# Nanobody mutations against a Syntrophomonadaceae toxin

Target, a Syntrophomonadaceae toxin (possibly a single domain of it): MADGEVRPRSEVISYLQDIHAKLMLDKINNLIIWPRADRKNERCMEELGLRHNDVADILQSLDEKHYHETVPDFDFPGERLWVFLYQYYEHVLYIKIKLRARVICVSFHGNEYED

Starting nanobody, the binder, numbered sequentially: EVQLVESGGGLVQAGDSLRLSCTASGRTLSTDLTAWFRQAPGKEREFVSVILAEAGHKDYADSVRGRFSISADSAKNTVYLQMNSLKPEDTAVYYCAVWPATGFGFLLWNSENGHWGQGTQVTVSS

Predicted complex (target, then binder):
């Protein structure tokens, strides 16, 4: 994914506010952790001992300083995926999010695993 | 009762295209994880593609990425699999299946919790 762009800080803050509001209402039903074909999200969660609600808590702690880039959703033209980098103990987590009716966590894995 | 009906299978030559359809009753596919799996004779059932129309997101197995495309028509409660550049290795019975969109780790890799169609045969000759 080489086509990332950086969005204005105010837009990132607004986007995160919307994500946090969804998760505040219902961590379980408003978060979908995407079952990737390569199983990277599942494996990361298993390796770190994280459950669904732990991922929700990490997303709730994201702020604009974690923001990395916004990339196009090649499967749905005109839509975007928002990328954050989050320090979790010894790991830098690569977190990619899409917001619709619910929060979709598309990527949740160590930054070293992206290849 | 939840019922899924696959259609669109057939006998084609390598390089041809086919479009599979999966139409549901008893569930609304736009809010479900809908996936295609396939099973060749003597082999285990394997993942092909998944879509969640509500999320506007989809994914593919590496063996079909770039050749197959999954899409949904929520008005028809139908999910499609467009299969281009077919190869003999794509020969299989193709199944659609659905799971609730909530939960992680229990959906695609635990077929016991899904609702499955009866399958449609795709045969690709050289």
């Amino acid at each position: 994914m080489a086509d990332g762009e950086v969005r204005p800080r105010s837009e990132v803050i607004s986007y995160l506010q919307d994500i946090h509001a969804k998760l505040m209402l219902d961590k379980i039903n408003n978060l979908i952790i995407w079952p990737r074909a390569d199983r990277k999200n599942e494996r990361c969660m298993e390796e770190l001992g994280l459950r669904h609600n732990d991922v929700a808590d990490i997303l709730q702690s994201l702020d604009e300083k974690h923001y990395h880039e916004t990339v196009p959703d090649f499967d749905f033209p005109g839509e975007r995926l928002w990328v954050f980098l989050y320090q979790y103990y010894e790991h830098v987590l690569y977190i990619k999010i899409k917001l619709r009716a619910r929060v979709i966590c598309v990527s949740f894995h160590g930054n070293e695993y992206e290849d | 009762e939840v019922q899924l009906v696959e259609s669109g299978g057939g006998l084609v030559q390598a390089g041809d295209s086919l479009r599979l359809s999966c139409t549901a009753s008893g569930r609304t596919l736009s809010t479900d994880l809908t996936a295609w799996f396939r099973q060749a004779p003597g082999k285990e059932r394997e993942f092909v593609s998944v879509i969640l129309a509500e999320a506007g997101h989809k994914d593919y197995a590496d063996s079909v990425r770039g050749r197959f495309s999954i899409s949904a028509d929520s008005a028809k409660n139908t999910v499609y699999l467009q299969m281009n550049s077919l190869k003999p290795e794509d020969t299989a019975v193709y199944y659609c299946a659905v799971w609730p969109a909530t939960g992680f780790g229990f959906l695609l890799w635990n077929s016991e919790n899904g609702h499955w169609g009866q399958g449609t045969q795709v045969t690709v000759s050289s």

All structures, and all judgments of whether binding rose, fell or held steady, were computed rather than measured.

## 1. Binder positions 57, 58 and 59

Swapping in p.His57Phe/p.Lys58Tyr/p.Asp59Trp left the nanobody a much weaker predicted binder. In CDR2, His57 had packed against target Trp34 and Val106, Lys58 against target Asp75, and Asp59 had hydrogen-bonded to the backbone of target Ala37. The variant had no reliable placement. Aromatic bulk or lost charges may have been responsible.

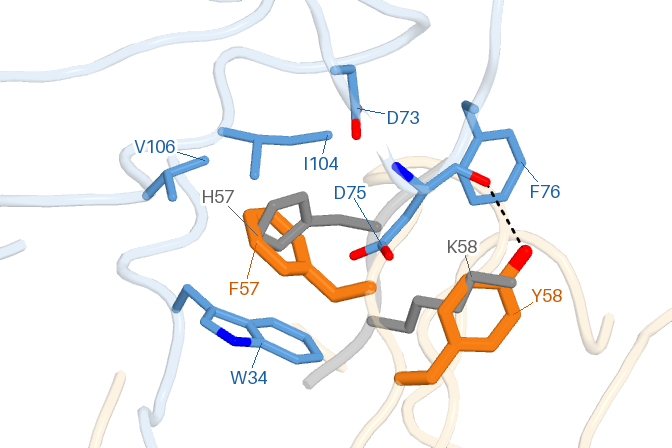
p.His57Phe/p.Lys58Tyr near target Trp34, Asp75 and Val106, with old side chains gray, new ones orange and target residues blue. Here and below, any dashes link polar atoms that lie close in one sampled model; the description keeps to bonds found in a majority of the models.

## 2. Binder positions 57, 58 and 59

As a result of p.His57Ile/p.Lys58Phe/p.Asp59Ala, much predicted affinity was lost, and the complex again could not be modelled confidently. Both sets of mutations removed the positive charge beside target Asp75 and the carboxylate facing target Ala37, suggesting that this edge needed polar side chains.

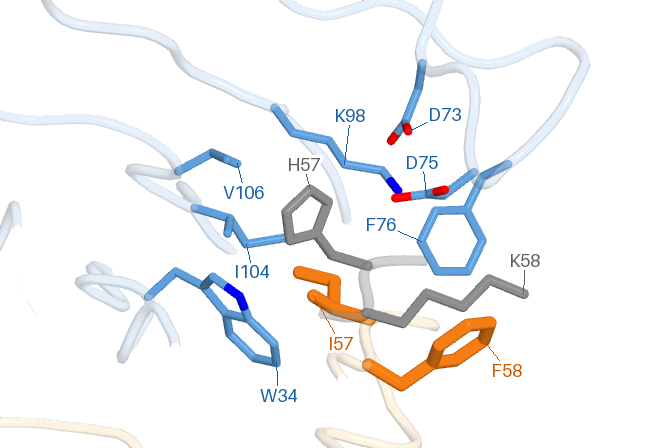
p.His57Ile/p.Lys58Phe near target Trp34, Asp75 and Phe76.

## 3. Binder position 54

Predicted binding after p.Glu54Tyr was worse than that of the working design, still the starting nanobody. Glu54 in CDR2 had formed a salt bridge with target Arg102 and used its backbone to hydrogen-bond to target Arg100. No dependable pose emerged with tyrosine, which probably suited this basic loop less well than an acid.

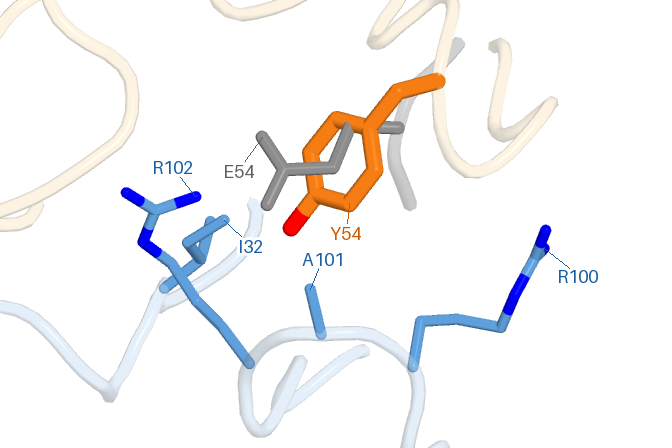
p.Glu54Tyr near target Arg100 and Arg102.

## 4. Binder position 102

After p.Thr102Gln, the predicted affinity for the target was lower. The longer CDR3 side chain kept threonine's packing against target Asn29 and added a hydrogen bond to target Arg102. These contacts did not explain the decline, and the extra bond was no guarantee of improvement.

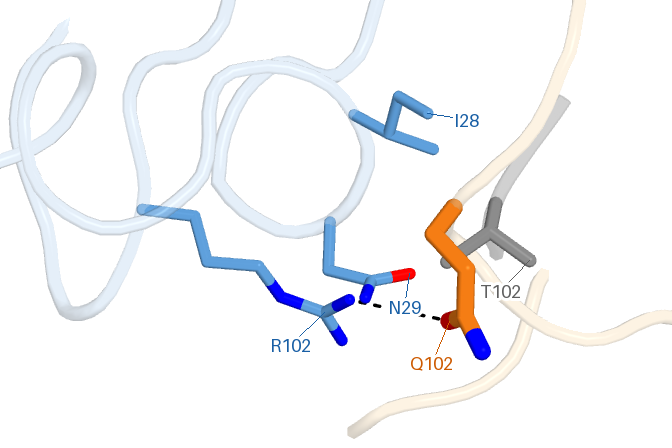
p.Thr102Gln near target Asn29 and Arg102.

## 5. Binder positions 33, 57 and 59

Swapping in p.Leu33Ile/p.His57Thr/p.Asp59Leu made the nanobody a far weaker predicted binder, with no convincing pose. Leu33 in CDR1 had rested on target Trp34 and Pro35, sharing the tryptophan with binder His57. Leucine at 59 could not replace aspartate's hydrogen bond to target Ala37, although the altered packing may have mattered too.

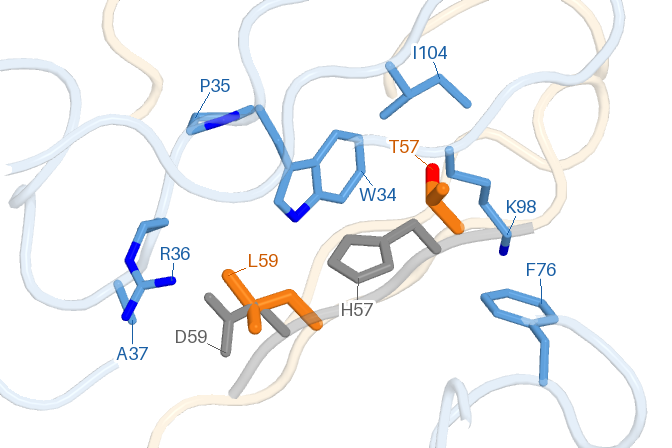
p.His57Thr/p.Asp59Leu near target Trp34 and Ala37.

## 6. Binder position 109

As a result of p.Trp109Asn, predicted affinity was lost. The CDR3 tryptophan had packed against target Arg39, whereas asparagine made no lasting contact. Elsewhere, the backbone of binder Thr31 gained a hydrogen bond to target Arg102, and that of binder Gly56 lost one to target Lys98. A broad aromatic ring likely offered the arginine a better surface than a small amide.

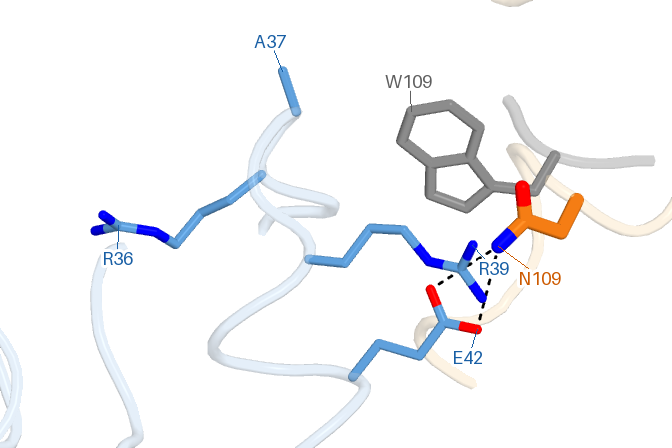
p.Trp109Asn near target Arg39 and Glu42.

## 7. Binder positions 53 and 54

Predicted binding after p.Ala53Pro/p.Glu54Gln was far worse than that of the working design. Both original residues had made backbone hydrogen bonds to target Arg100, and the variant could not be positioned reliably. Glutamine lacked the charge for the salt bridge to target Arg102, a plausible cause that this step did not isolate.

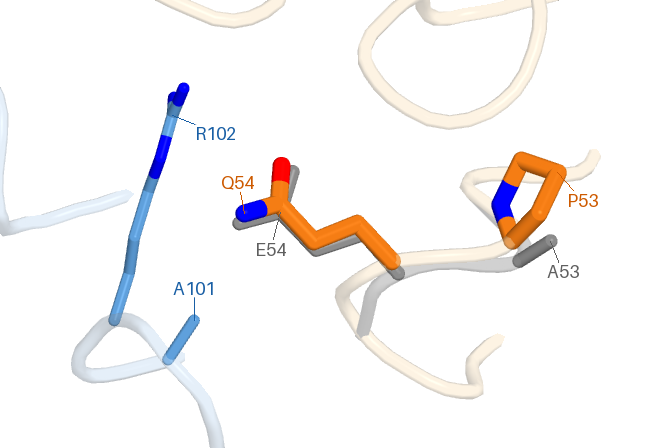
p.Ala53Pro/p.Glu54Gln near target Ala101 and Arg102.

## 8. Binder position 104

After p.Phe104Tyr, the predicted affinity was about the same, and the working design was retained. Neither ring held a persistent target contact from this CDR3 position, so the added hydroxyl apparently had little to act on.

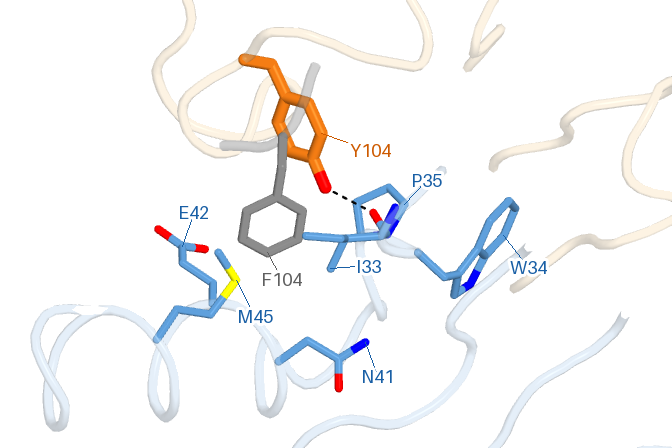
p.Phe104Tyr near target Ile33, Pro35 and Met45.

## 9. Binder positions 101, 104 and 108

Swapping in p.Ala101Leu/p.Phe104Trp/p.Leu108Ala left a much weaker predicted binder whose placement was uncertain. Binder Ala101 had packed against target Ile32 and binder Leu108 against target Pro35, while binder Phe104 had no stable partner. Redistributing bulk along CDR3 may have spoiled its fit, but the individual effects were unresolved.

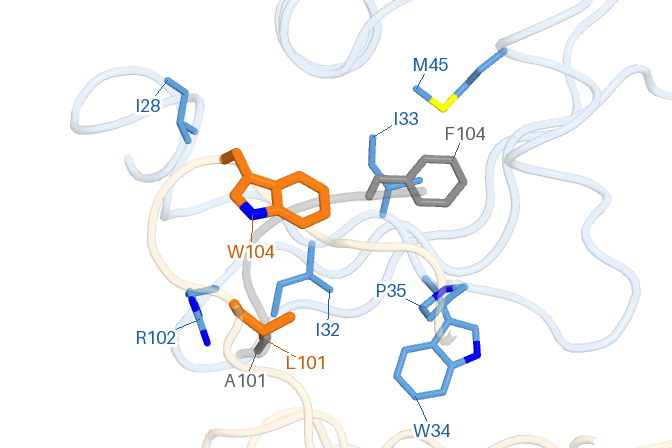
p.Ala101Leu/p.Phe104Trp laid onto the earlier design's pose, near target Ile32, Pro35 and Met45.

## 10. Binder position 33

As a result of p.Leu33Lys, predicted affinity fell sharply, and no trustworthy complex was obtained. Leucine had covered target Trp34 and Pro35. Lysine presumably fitted this nonpolar patch poorly, since its different shape also brought a charge that is costly to bury.

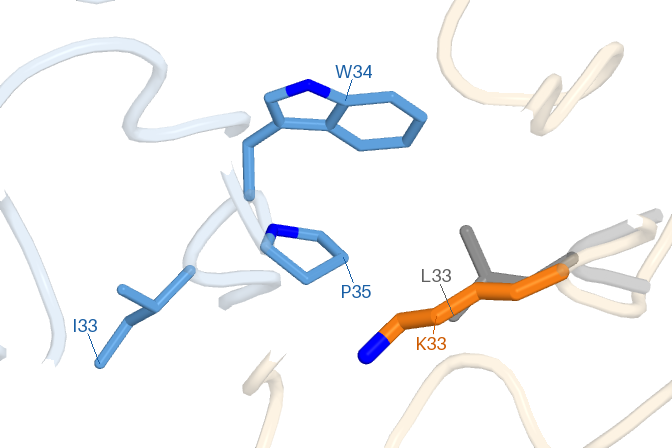
p.Leu33Lys near target Ile33, Trp34 and Pro35.

## 11. Binder position 57

Predicted binding after p.His57Ala was better than that of the working design, which this variant replaced. Alanine kept the contact with target Trp34 and gave up the one with target Val106. A methyl group may have fitted beside the tryptophan more comfortably than the polar imidazole. The larger residues tried here earlier were consistent with that reading, though none was tested alone.

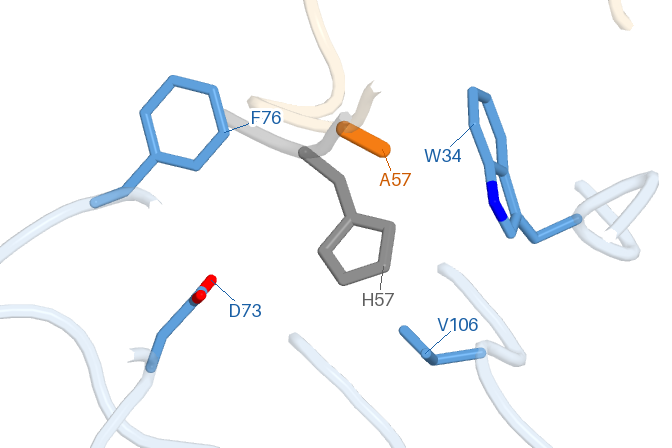
p.His57Ala near target Trp34 and Val106.

## 12. Binder positions 54, 59 and 106

After p.Glu54Ile/p.Asp59Asn/p.Phe106Ser, the predicted affinity was much lower, without a credible pose. The mutations removed the acids facing target Arg102 and Ala37, along with a CDR3 ring that by then packed against target Pro35 and the helix residues Glu42 and Met45. Any of these losses could have contributed.

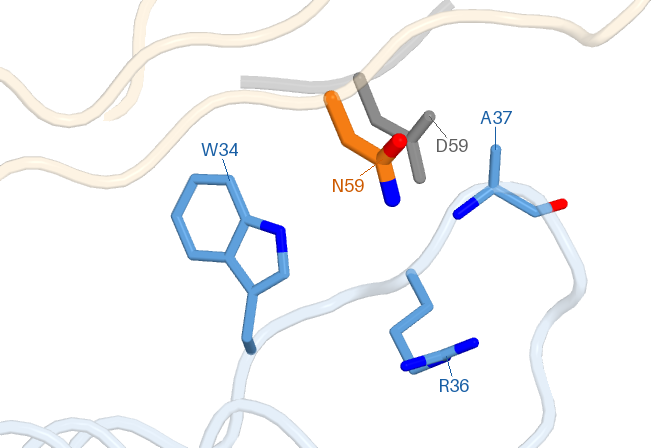
p.Asp59Asn near target Trp34, Arg36 and Ala37.

## 13. Binder positions 52 and 56

Swapping in p.Leu52Trp/p.Gly56Tyr produced a far weaker predicted binder with no well-defined position on the target. Leu52 had packed against target Ile32 and Trp34, and the Gly56 backbone had hydrogen-bonded to target Lys98. The large rings may have crowded this closely fitted part of CDR2.

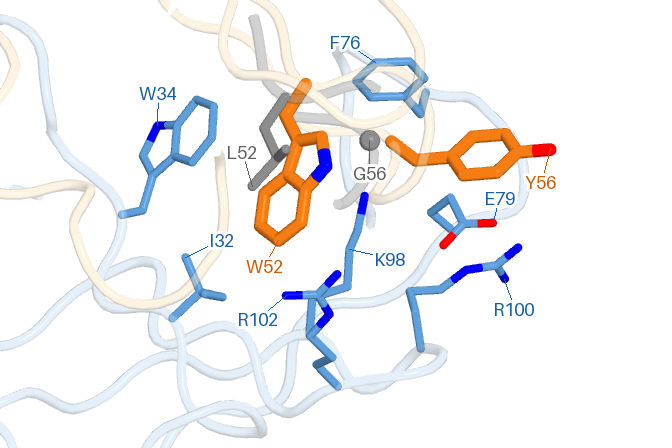
p.Leu52Trp/p.Gly56Tyr near target Ile32, Trp34 and Lys98.

## 14. Binder positions 54, 104 and 107

As a result of p.Glu54Asp/p.Phe104Thr/p.Leu107Ile, predicted affinity was gained, and all three mutations joined p.His57Ala in the working design. Asp54 preserved the backbone hydrogen bond to target Arg100 and the salt bridge to target Arg102. Phe104 had by then been resting on target Arg51, whereas Thr104 only grazed target Ile33, Met45 and His52. Neither residue at 107 engaged the target steadily.

The backbone of binder Ala101 gained a hydrogen bond to target Arg102, while binder Thr102 left target Asn29. CDR3 may have settled more favorably, but no single mutation could be credited.

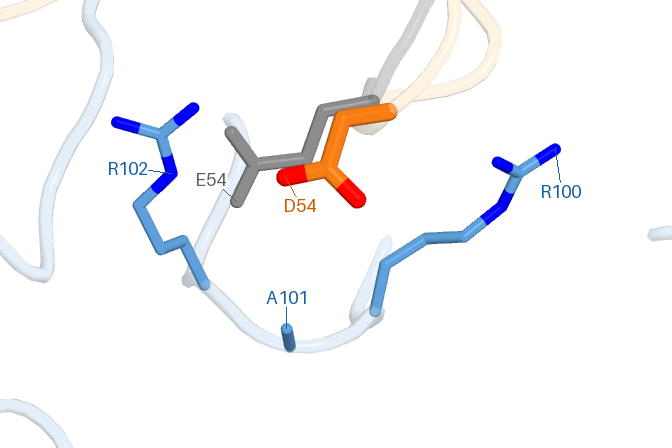
p.Glu54Asp near target Arg100 and Arg102.

## 15. Binder position 54

Predicted binding after p.Asp54Gly was far worse than that of the working design, and the pose became unreliable. Glycine removed the carboxylate paired with target Arg102 and may have loosened the backbone bonded to target Arg100. Every variant lacking an acid here had scored lower, which pointed to the charge as important.

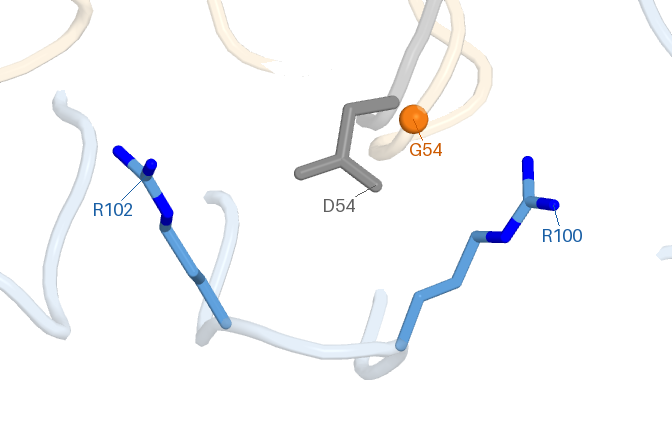
p.Asp54Gly near target Arg100 and Arg102.

## 16. Binder position 58

After p.Lys58Gly, the predicted affinity was much lower. Lysine had packed against target Asp75 and Phe76, while glycine merely brushed these and target Trp34. Binder Tyr60 and Arg65 picked up packing and a salt bridge, respectively, with target Asp75, but binder Asp59 came close to that like charge and lost its packing on target Ala37. The backbone bonds from binder Ala53 and Asp54 to target Arg100 also disappeared. The long, positive side chain had probably helped hold CDR2 in register.

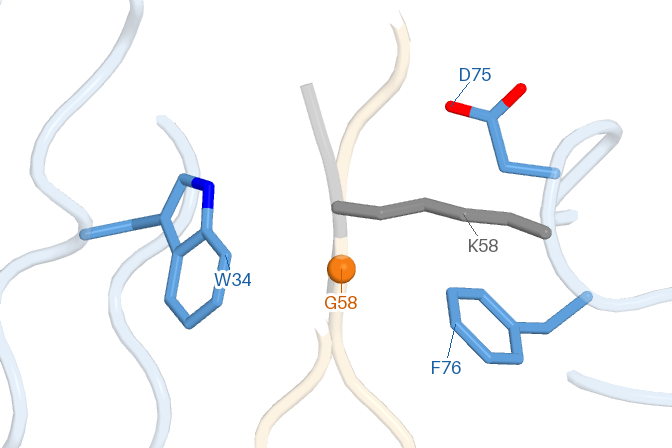
p.Lys58Gly near target Trp34, Asp75 and Phe76.

## 17. Binder positions 53 and 108

Swapping in p.Ala53Pro/p.Leu108Val made the nanobody a much stronger predicted binder, and both mutations were carried forward. Pro53 lost alanine's backbone hydrogen bond and barely reached target Arg100. Val108 packed against target Pro35, which Leu108 had ceased to contact steadily, and binder Gly105 gained a backbone-to-backbone hydrogen bond with target Ile33.

Proline may have stiffened CDR2, or valine may have seated CDR3 better; their contributions were not separated. Proline's acceptance here cast further suspicion on the lost acid in step 7.

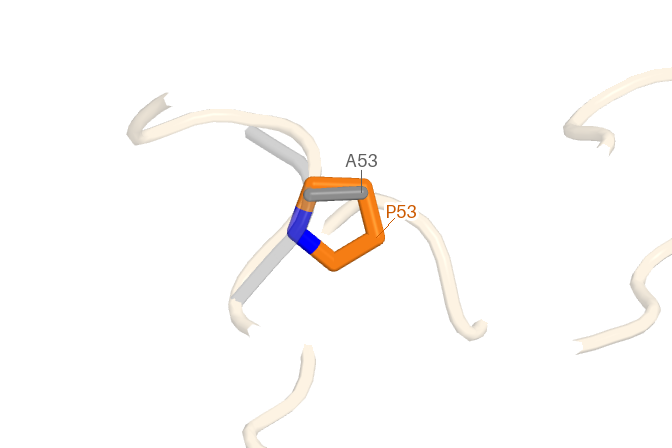
p.Ala53Pro, with no target residue close enough to be drawn.

## 18. Binder positions 56 and 103

As a result of p.Gly56Ala/p.Gly103Leu, predicted affinity was lost. Ala56 kept the backbone bond to target Lys98 and added packing against it and target Phe76, Glu79 and Arg100. Gly103 had lightly touched target Ile28, Leu31, Ile32, Ile33 and His52, but leucine had no consistent contact. Binder Ala101, Thr104 and Val108 lost their contacts with target Arg102, His52 and Pro35, respectively. Displacement of CDR3 thus seemed to outweigh the new packing, although neither mutation was isolated.

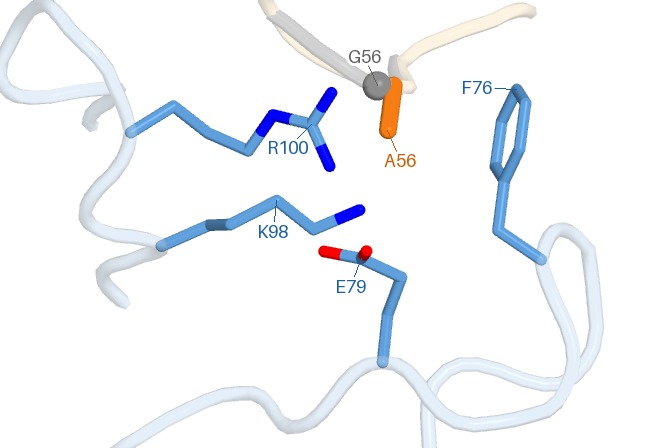
p.Gly56Ala near target Phe76, Glu79, Lys98 and Arg100.

## Final design and what the predictions favored

The best design came from step 17 and carried p.Ala53Pro/p.Glu54Asp/p.His57Ala/p.Phe104Thr/p.Leu107Ile/p.Leu108Val. It was predicted to bind far better than the starting nanobody, with a confidently modelled interface.

Final sequence: EVQLVESGGGLVQAGDSLRLSCTASGRTLSTDLTAWFRQAPGKEREFVSVILPDAGAKDYADSVRGRFSISADSAKNTVYLQMNSLKPEDTAVYYCAVWPATGTGFIVWNSENGHWGQGTQVTVSS

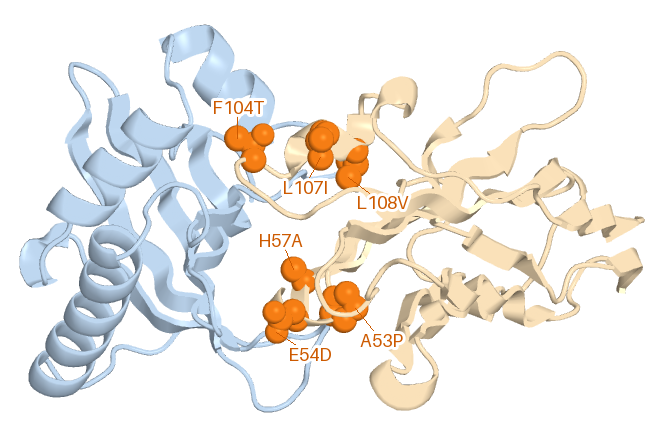
The final complex, with the target pale blue, the binder pale orange and side chains that differ from the start as orange spheres.

The predictions favored a compact nonpolar surface around target Trp34, supplied by binder Leu33, Val50, Leu52 and Ala57. Polar anchors flanked it: binder Lys58 against target Asp75 and Phe76, binder Asp59 at the backbone of target Ala37, and the binder Gly56 backbone at target Lys98. An acid was preferred at binder position 54, near target Arg100 and Arg102, although the final model retained only its backbone bond to Arg100.

In CDR3, the favored design placed small residues at 101 and 103–105, with backbone bonds to target Arg102 and Ile33. Binder Val108 covered target Pro35, binder Phe106 spanned target Ile33, Pro35 and the adjoining helix, and binder Trp109 lay against target Pro35 and Arg39.

The predictions disfavored lysine at binder position 33, loss of the acid at 54, removal of the Lys58 side chain, glutamine at 102 and a small polar replacement for Trp109. Added bulk at 52, 56, 57, 101 or 103 also appeared best avoided, though that evidence came only from combined mutations.